Mutating a minibinder against an OmpR/PhoB-type domain

The surface this binder is modelled to cover spans helices, a short strand and adjoining loops, and it mixes charged, polar and hydrophobic side chains. It belongs to an OmpR/PhoB-type domain-containing protein from an unclassified Arthrobacter.

The target sequence, which may be one domain of that protein: MQLAAPTGSPSLSRRAVRYEGSYGSIELRGSTLRINGAPVRLAPAPLAVFGALLEARGAVLTRAHLASILPGVADAHALDMTVSRLRKALPDPRLVATVVKRGYRIPV

The starting design, a helical minibinder of 82 residues: SYKDVADVVESFIKEYGSELDEDFLDYLKSSAKAIKKMSNEDIEDMADVIKWTAGDNPEQKEVKEKLLKLIEKELEEAKANQ

Computed backbone of the complex, before any changes:
């Protein structure tokens, strides 16, 4: 439950979160991520970050908020490093946008 | 060495810092300090973070690309010496 999505989603393993964005059609069901129908494998921390951004549906999530959902991430630099790894694992790194001084989002 | 990336960033700040927006300049200063304490693998990831944080502001594109090329060159030299 430490990886629980925002309110209204008690377990990610039971439902799909879908998002049609500028850089692809995204579906996350539990830990199974597909982008434009193709499976994408993410390590637990990148997956948690991407899941949170997906649930936010394009809204900016602050670095502090994102760090709070990752028990092994102690500061903003550690979160930034996790996002770097996330981008490297995605088929298009533009799926995660940096909003300077604010945080991160999935662009619409 | 990989830690020389911090020196590259610090030198860039001294020479071109007045040409950068304040938010990016502040991030570069913080990043240089952090790089001095990072492992080689983390320094590569941090260079990628700097790239994405620089963005694509057309007014500052040329200055920011100069920084990114300098960082990339230093990383390639560090990799070659490992």
């Amino acid at each position: 439950m430490q990886l629980a999505a925002p309110t209204g989603s008690p377990s990610l393993s039971r439902r799909a979160v879908r998002y049609e964005g500028s850089y692809g059609s995204i579906e996350l069901r539990g830990s199974t991520l597909r982008i434009n129908g193709a499976p994408v494998r993410l390590a637990p921390a990148p997956l948690a970050v991407f899941g949170a951004l997906l649930e936010a549906r394009g809204a900016v999530l602050t670095r502090a908020h994102l760090a709070s959902i990752l028990p092994g991430v102690a500061d903003a630099h550690a979160l930034d490093m996790t996002v770097s790894r996330l981008r490297k694992a995605l088929p298009d790194p533009r799926l995660v946008a940096t909003v300077v001084k604010r945080g991160y989002r999935i662009p619409v | 060495s990989y830690k020389d990336v911090a020196d590259v960033v610090e030198s860039f700040i001294k020479e071109y810092g007045s040409e950068l927006d304040e938010d990016f300049l502040d991030y570069l200063k913080s990043s240089a300090k952090a790089i001095k304490k990072m492992s080689n693998e983390d320094i590569e990831d941090m260079a990628d973070v700097i790239k994405w944080t620089a963005g694509d502001n057309p007014e500052q594109k040329e200055v920011k690309e100069k920084l990114l090329k300098l960082i990339e060159k230093e990383l390639e030299e560090a990799k070659a010496n490992q």

Every structure and every verdict on binding here comes from computation, not experiment. Each variant is made from, and compared with, the best design so far, called the template. The first template is the starting design, which has no reliable placement on the target.

1. Problem: V49R puts a long, positive side chain in place of a small hydrophobic one in binder helix 3. Should it go into the affinity-maturation round? Solution: No; it is predicted to undermine binding. Neither design docks convincingly, so contacts cannot explain the loss.

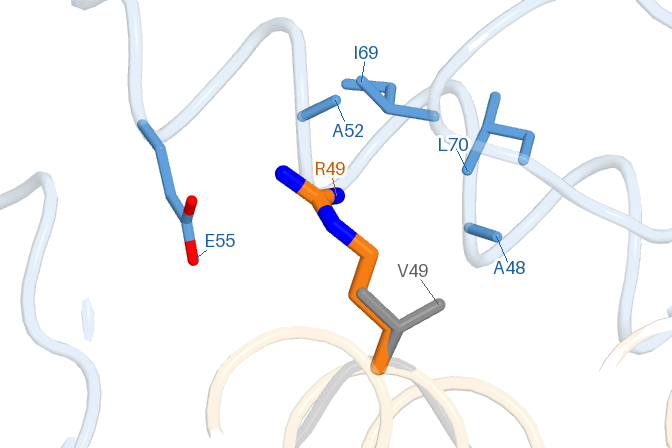
V49R, with the old binder laid onto the new pose: old side chain gray, new one orange, and target A48, A52, E55, I69 and L70 blue. Only one of the repeated predictions is pictured each time, with dashes for its possible hydrogen bonds; the text counts only contacts that most of the models share.

2. Problem: S30D and S31T add a negative charge and a branched side chain to helix 2, where neither serine has contacts we can trust. In which direction do they push binding? Solution: Downward, by prediction. The placement stays uncertain, and we cannot divide the blame between the mutations.

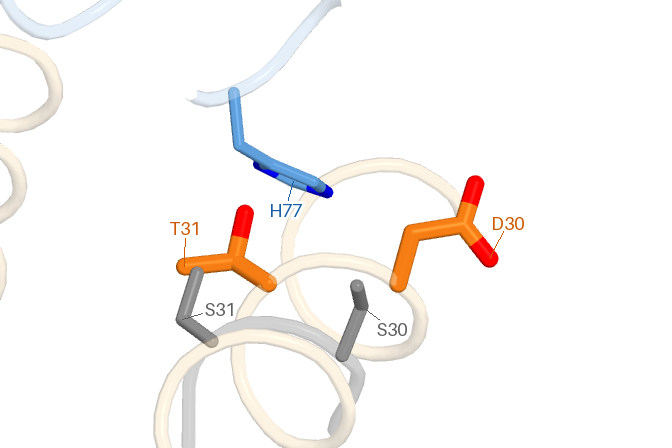
S30D and S31T, shown with target H77.

3. Problem: Y27G removes a ring from helix 2, and M38A shortens a loop residue, both in the still unplaced template. Would this variant be a stronger or a weaker candidate? Solution: Weaker, the prediction says. It has no dependable pose either. Glycine tends to destabilize helices, and both mutations remove packing surface, so either could be responsible.

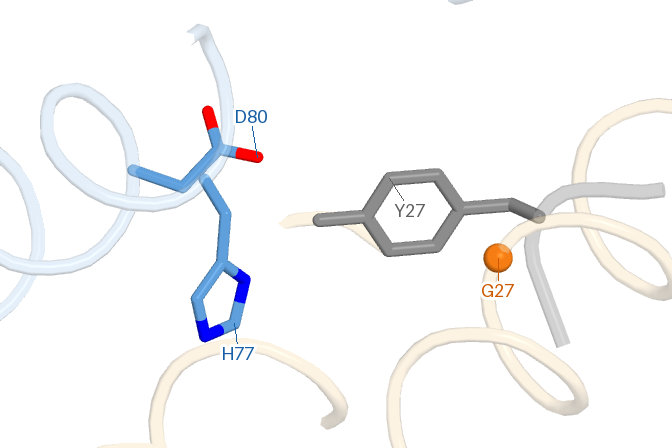
Y27G, shown with target H77 and D80.

4. Problem: G55I replaces a glycine in helix 3, with no established contacts, by a branched hydrophobic residue. Should it go forward? Solution: Yes; predicted binding improves greatly, and this variant becomes the template. The binder now has a pose we can read, yet I55 makes no lasting contact with the target. The benefit is presumably indirect: replacing flexible glycine may steady the helix or improve the binder's own packing.

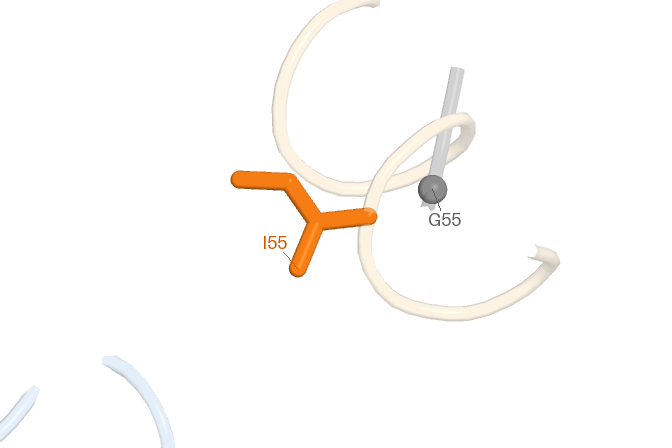
G55I, with no target residue near enough to be drawn.

5. Problem: W52 in helix 3 lies against target R87, P93 and R94. Which way does W52E push binding? Solution: Steeply downward, in the model. The variant has no reliable pose. An acid might look attractive beside two arginines, but this patch probably needs a broad ring to rest against the proline and the arginine side chains.

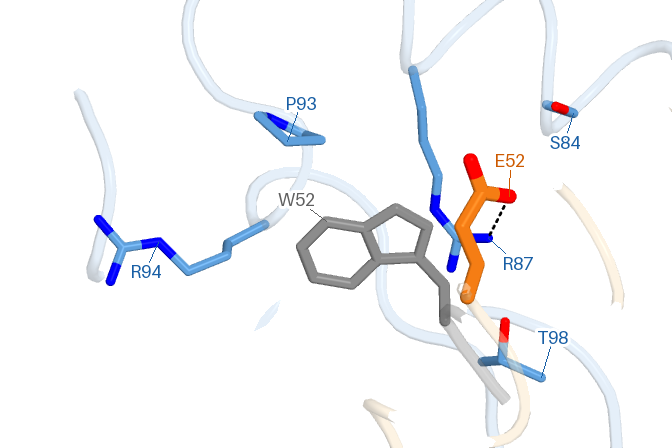
W52E, shown with target S84, R87, P93, R94 and T98.

6. Problem: D23E lengthens a helix 2 residue that touches target V100 and forms a salt bridge with target K101, while W52E again removes the ring from target R87, P93 and R94. Is this a stronger or a weaker candidate? Solution: Far weaker, as computed. E23 holds no steady contact, and E52 only grazes target S84. The binder shifts, bringing its Y27 to target H77 and D80 and its S31 to H77, while its D26, A34 and D45 lose contacts with target K101, H77 and M81, respectively. W52E is already very costly alone, so the part played by D23E is unknown.

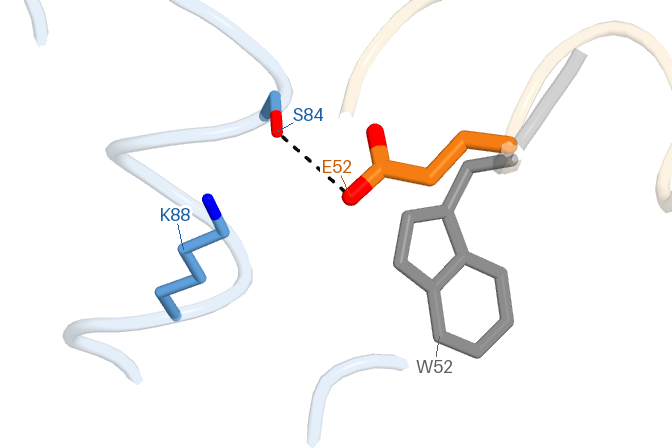
W52E, with the old binder laid onto the new pose, shown with target S84 and K88.

7. Problem: M38, in the loop before helix 3, rests on target H77. Should M38Q go into the maturation round? Solution: No; it is expected to undermine binding badly. The binder no longer settles in a clear position. Glutamine is similar in length but polar, which suggests that the hydrophobic character of methionine is what counts.

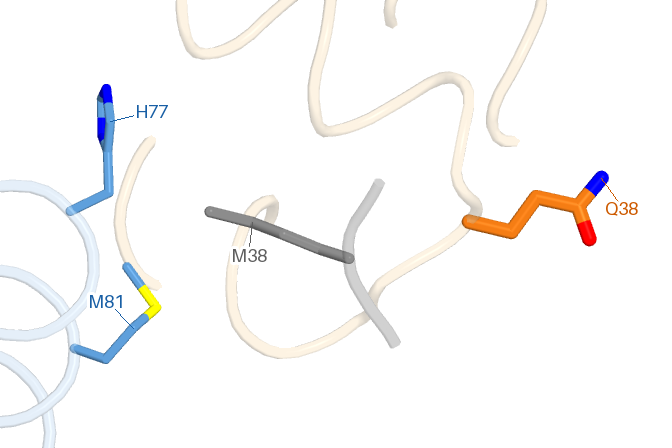
M38Q, with the variant laid onto the earlier design's pose, shown with target H77 and M81.

8. Problem: D56 in helix 3 forms a salt bridge with target R87, sits against target A97 and T98, and hydrogen-bonds to the backbone of T98. In which direction does D56I push binding? Solution: Far downward, by prediction. The docking becomes uncertain, plausibly because isoleucine supplies neither the charge nor the hydrogen bond.

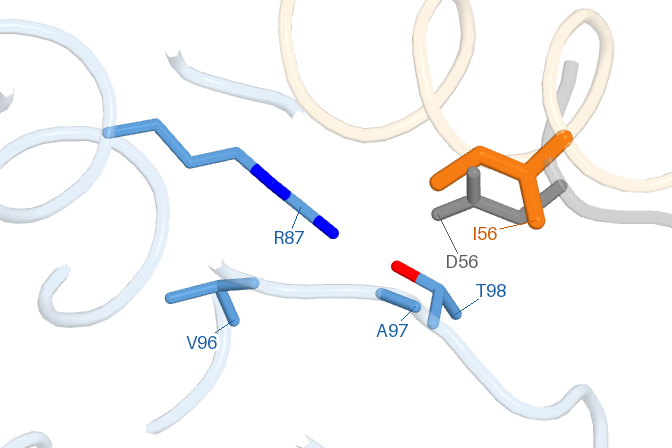
D56I, shown with target R87, V96, A97 and T98.

9. Problem: D56E keeps the charge facing target R87 and adds one methylene beside target A97 and T98. Would that make a stronger or a weaker candidate? Solution: Much weaker, the model indicates. Again no trustworthy pose emerges, so charge alone seems insufficient. The shorter aspartate probably places its carboxylate where it can reach both the arginine and the strand backbone.

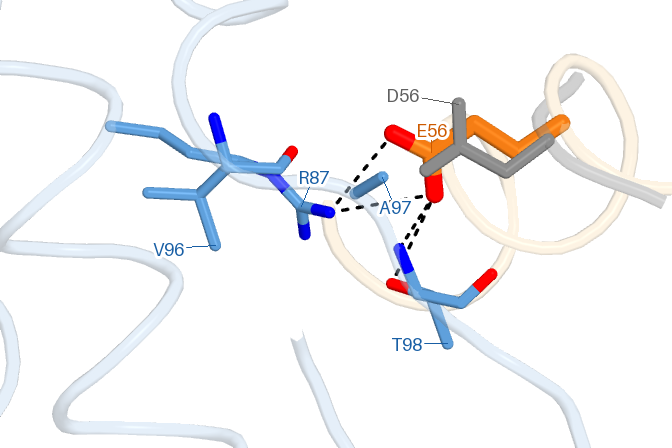
D56E, shown with target R87, V96, A97 and T98.

10. Problem: In the present template, V49 sits against target D80. Should V49R be taken forward on this background? Solution: No; predicted binding falls sharply. We might imagine a new salt bridge, but the variant cannot be placed with confidence. Arginine has now done poorly on two templates, perhaps because this position has too little room for a long, charged side chain.

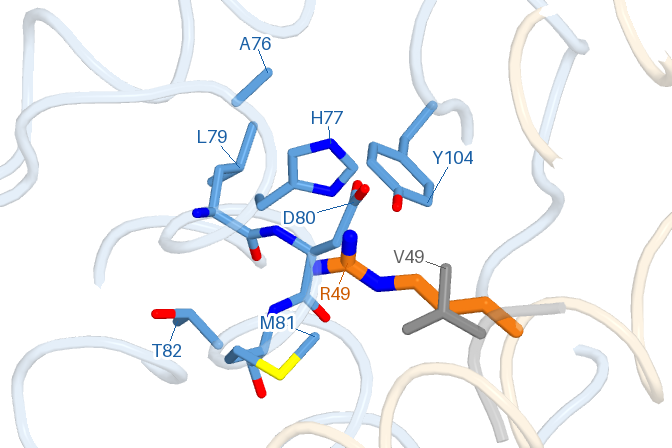
V49R, with the variant laid onto the earlier design's pose, shown with target residues including H77, D80 and M81.

11. Problem: T53 in helix 3 nestles against target T98 and V100. Where does T53D send binding? Solution: A long way down, as modelled. D53 hardly reaches either residue, and binder D23 and D26 lose contacts with target V100 and K101, respectively. Binder Y27 gains target H77, and binder D42 and D45 gain salt bridges to target R85, without making up the difference. A charge probably suits this partly hydrophobic spot poorly.

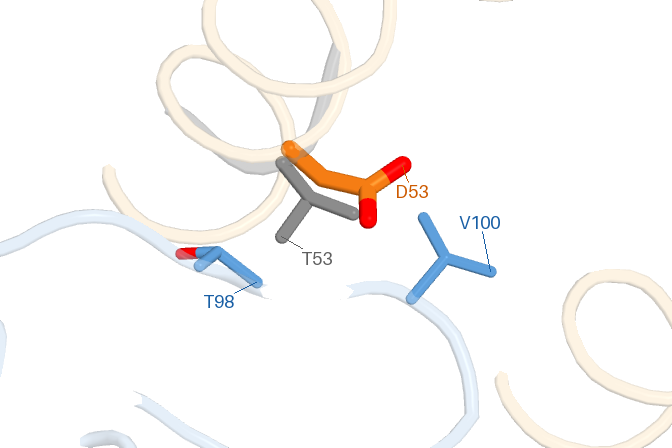
T53D, shown with target T98 and V100.

12. Problem: N57, in the loop after helix 3, hydrogen-bonds to the backbone of target T98 and V100 and also leans on V100. Is N57A a stronger or a weaker candidate? Solution: Far weaker, by prediction. A57 merely brushes target V100, and binder D23 loses its packing there. The amide likely fastens this loop to the target backbone, which a methyl group cannot do.

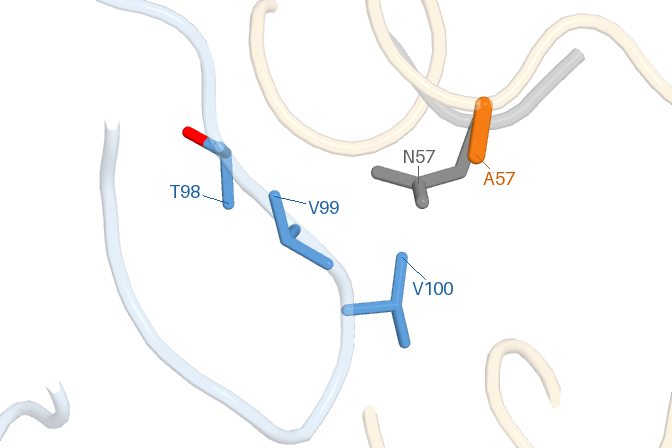
N57A, shown with target T98, V99 and V100.

13. Problem: S30 in helix 2 just reaches target H77, and D48 in helix 3 hydrogen-bonds to target S84. Should S30R and D48E go forward together? Solution: No; computed binding suffers greatly. R30 finds no steady partner, and E48 grazes target S84 without the hydrogen bond. Binder D45 gains a salt bridge to target R85, while binder D23 leaves target V100. The lost hydrogen bond may matter, but neither mutation is tested alone.

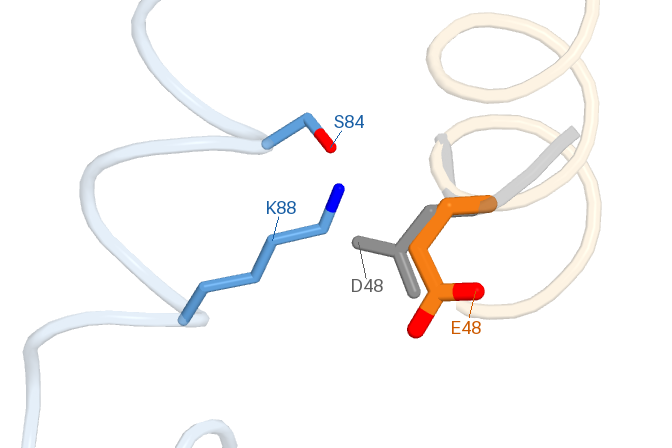
D48E, shown with target S84 and K88.

14. Problem: Y27 in helix 2 lies against target V100, and Y27F removes only its hydroxyl. In which direction does that push binding? Solution: Upward, in the prediction, and Y27F joins G55I in the template. F27 still rests on target V100, while binder D45 loses a hydrogen bond to target S84. These contacts do not explain the gain, though a less polar ring may sit more comfortably here.

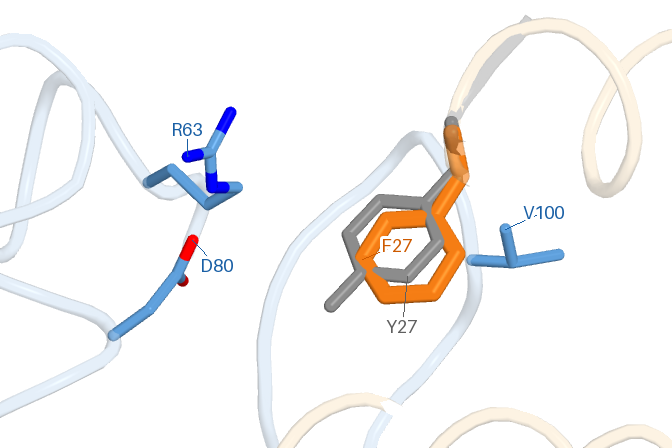
Y27F, shown with target R63, D80 and V100.

15. Problem: D42 in helix 3 contacts target M81. Would D42E be a stronger or a weaker candidate? Solution: Neither; predicted binding is about equivalent, and the template keeps D42. E42 only skims target M81, which suggests that this particular contact contributes little.

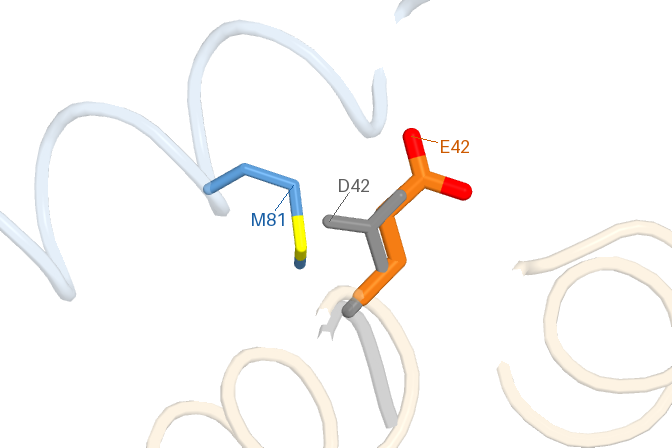
D42E, shown with target M81.

16. Problem: Y16 in helix 1 has no stable target contact, and S31 in helix 2 lightly touches target H77. Should Y16N and S31A go into the maturation round? Solution: Yes; the pair is predicted to boost binding, and both enter the template. N16 likewise has no stable contact, A31 still just meets target H77, and binder D45 stops packing against target S84. The contacts offer no explanation. Alanine may stabilize helix 2, but the gain could come from either mutation or both.

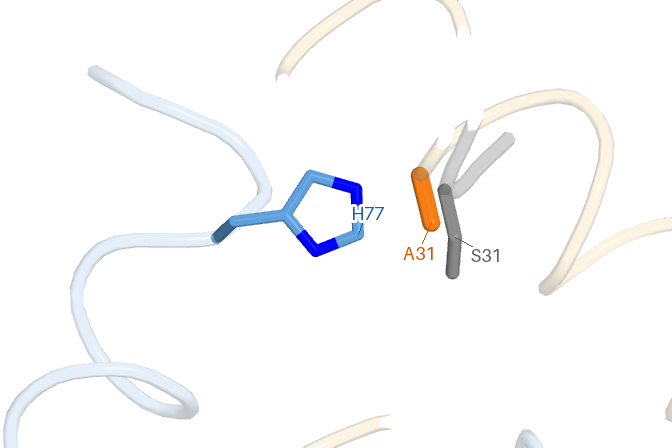
S31A, shown with target H77.

17. Problem: D48K reverses the charge of the helix 3 residue that hydrogen-bonds to target S84. Which way does binding move? Solution: Sharply downward, as computed. No convincing pose remains. Lysine may be repelled by nearby target K88, and since the variant containing D48E also did poorly, the short reach of aspartate may matter as well.

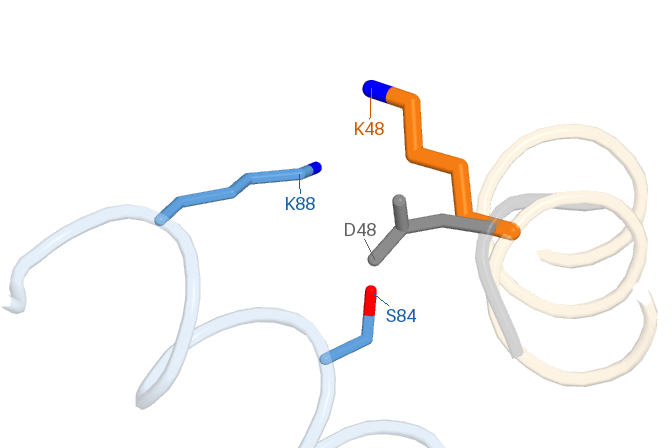
D48K, shown with target S84 and K88.

18. Problem: F24 in helix 2 makes only glancing contact with target V100. Would F24W, with its larger ring, be a stronger or a weaker candidate? Solution: Much weaker, the model says. W24 still only grazes target V100, and binder D23 loses its packing there. The extra bulk may disturb how helix 2 sits within the binder.

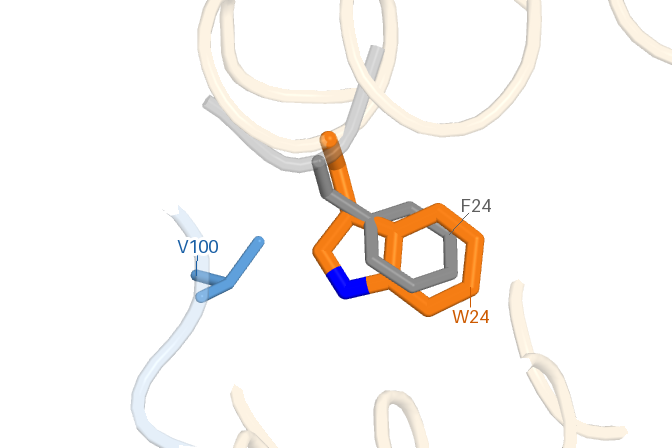
F24W, shown with target V100.

19. Problem: A31 in helix 2 scarcely meets target H77, and A31L extends its hydrophobic reach. Should it go forward? Solution: No; it is predicted to undermine binding severely. The binder loses its defined placement, probably through crowding. That reading fits the earlier paired variants, in which alanine here accompanies a gain and threonine a loss.

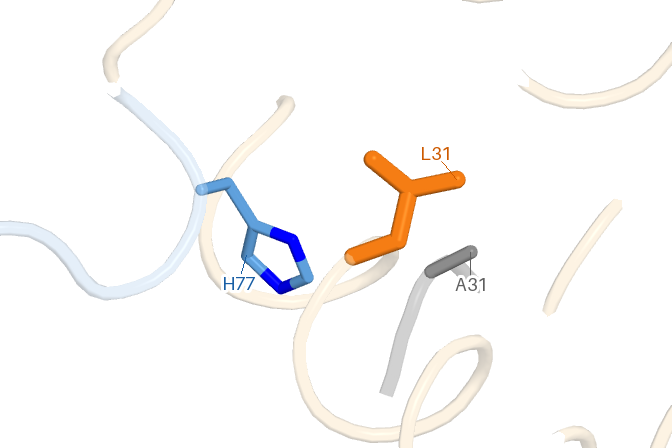
A31L, shown with target H77.

The best design overall is variant 16, which carries Y16N, Y27F, S31A and G55I. It is predicted to bind far better than the start, and its interface is modelled with confidence.

Its sequence: SYKDVADVVESFIKENGSELDEDFLDFLKSAAKAIKKMSNEDIEDMADVIKWTAIDNPEQKEVKEKLLKLIEKELEEAKANQ

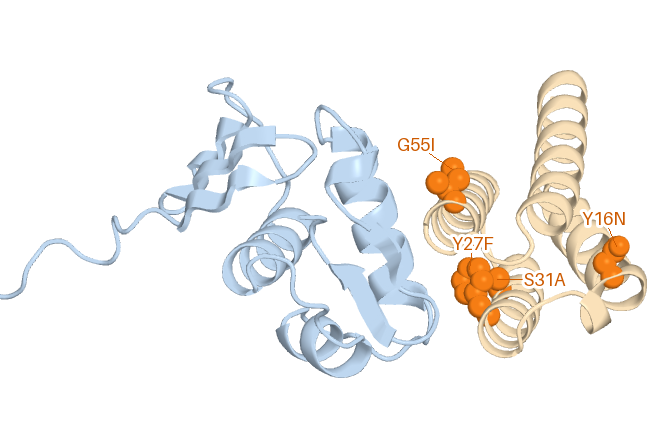
The whole final complex, with the target pale blue, the binder pale orange, and side chains that differ from the start as orange spheres.

What, then, does this target want from a binder? The predictions favor an interface built on helix 3 and the loop after it. They call for a broad aromatic, W52, against target R87, P93 and R94, and a short acid, D56, linking target R87 to the backbone of target T98. The amide of binder N57 adds hydrogen bonds to the target backbone at T98 and V100. Compact, uncharged side chains suit binder V49, against target D80, and binder T53, against target T98 and V100. Another short acid, D48, suits target S84.

Around that core, the predictions favor hydrophobic F27 and M38 on the binder, which in the final model rest on target H77 and M81, respectively, along with a small residue at binder position 31. They also strongly favor isoleucine over glycine at binder position 55, although it makes no steady target contact. Binder position 42 accepts either acid.

The changes to avoid, by these predictions, are new charges at binder positions 49, 52 and 53, a positive charge at 48, extra bulk at 24 or 31, a polar replacement at 38, and loss of the amide at 57. Even lengthening D56 by one carbon is costly. On this surface, fit and hydrogen-bond geometry appear to count for more than placing opposite charges near each other.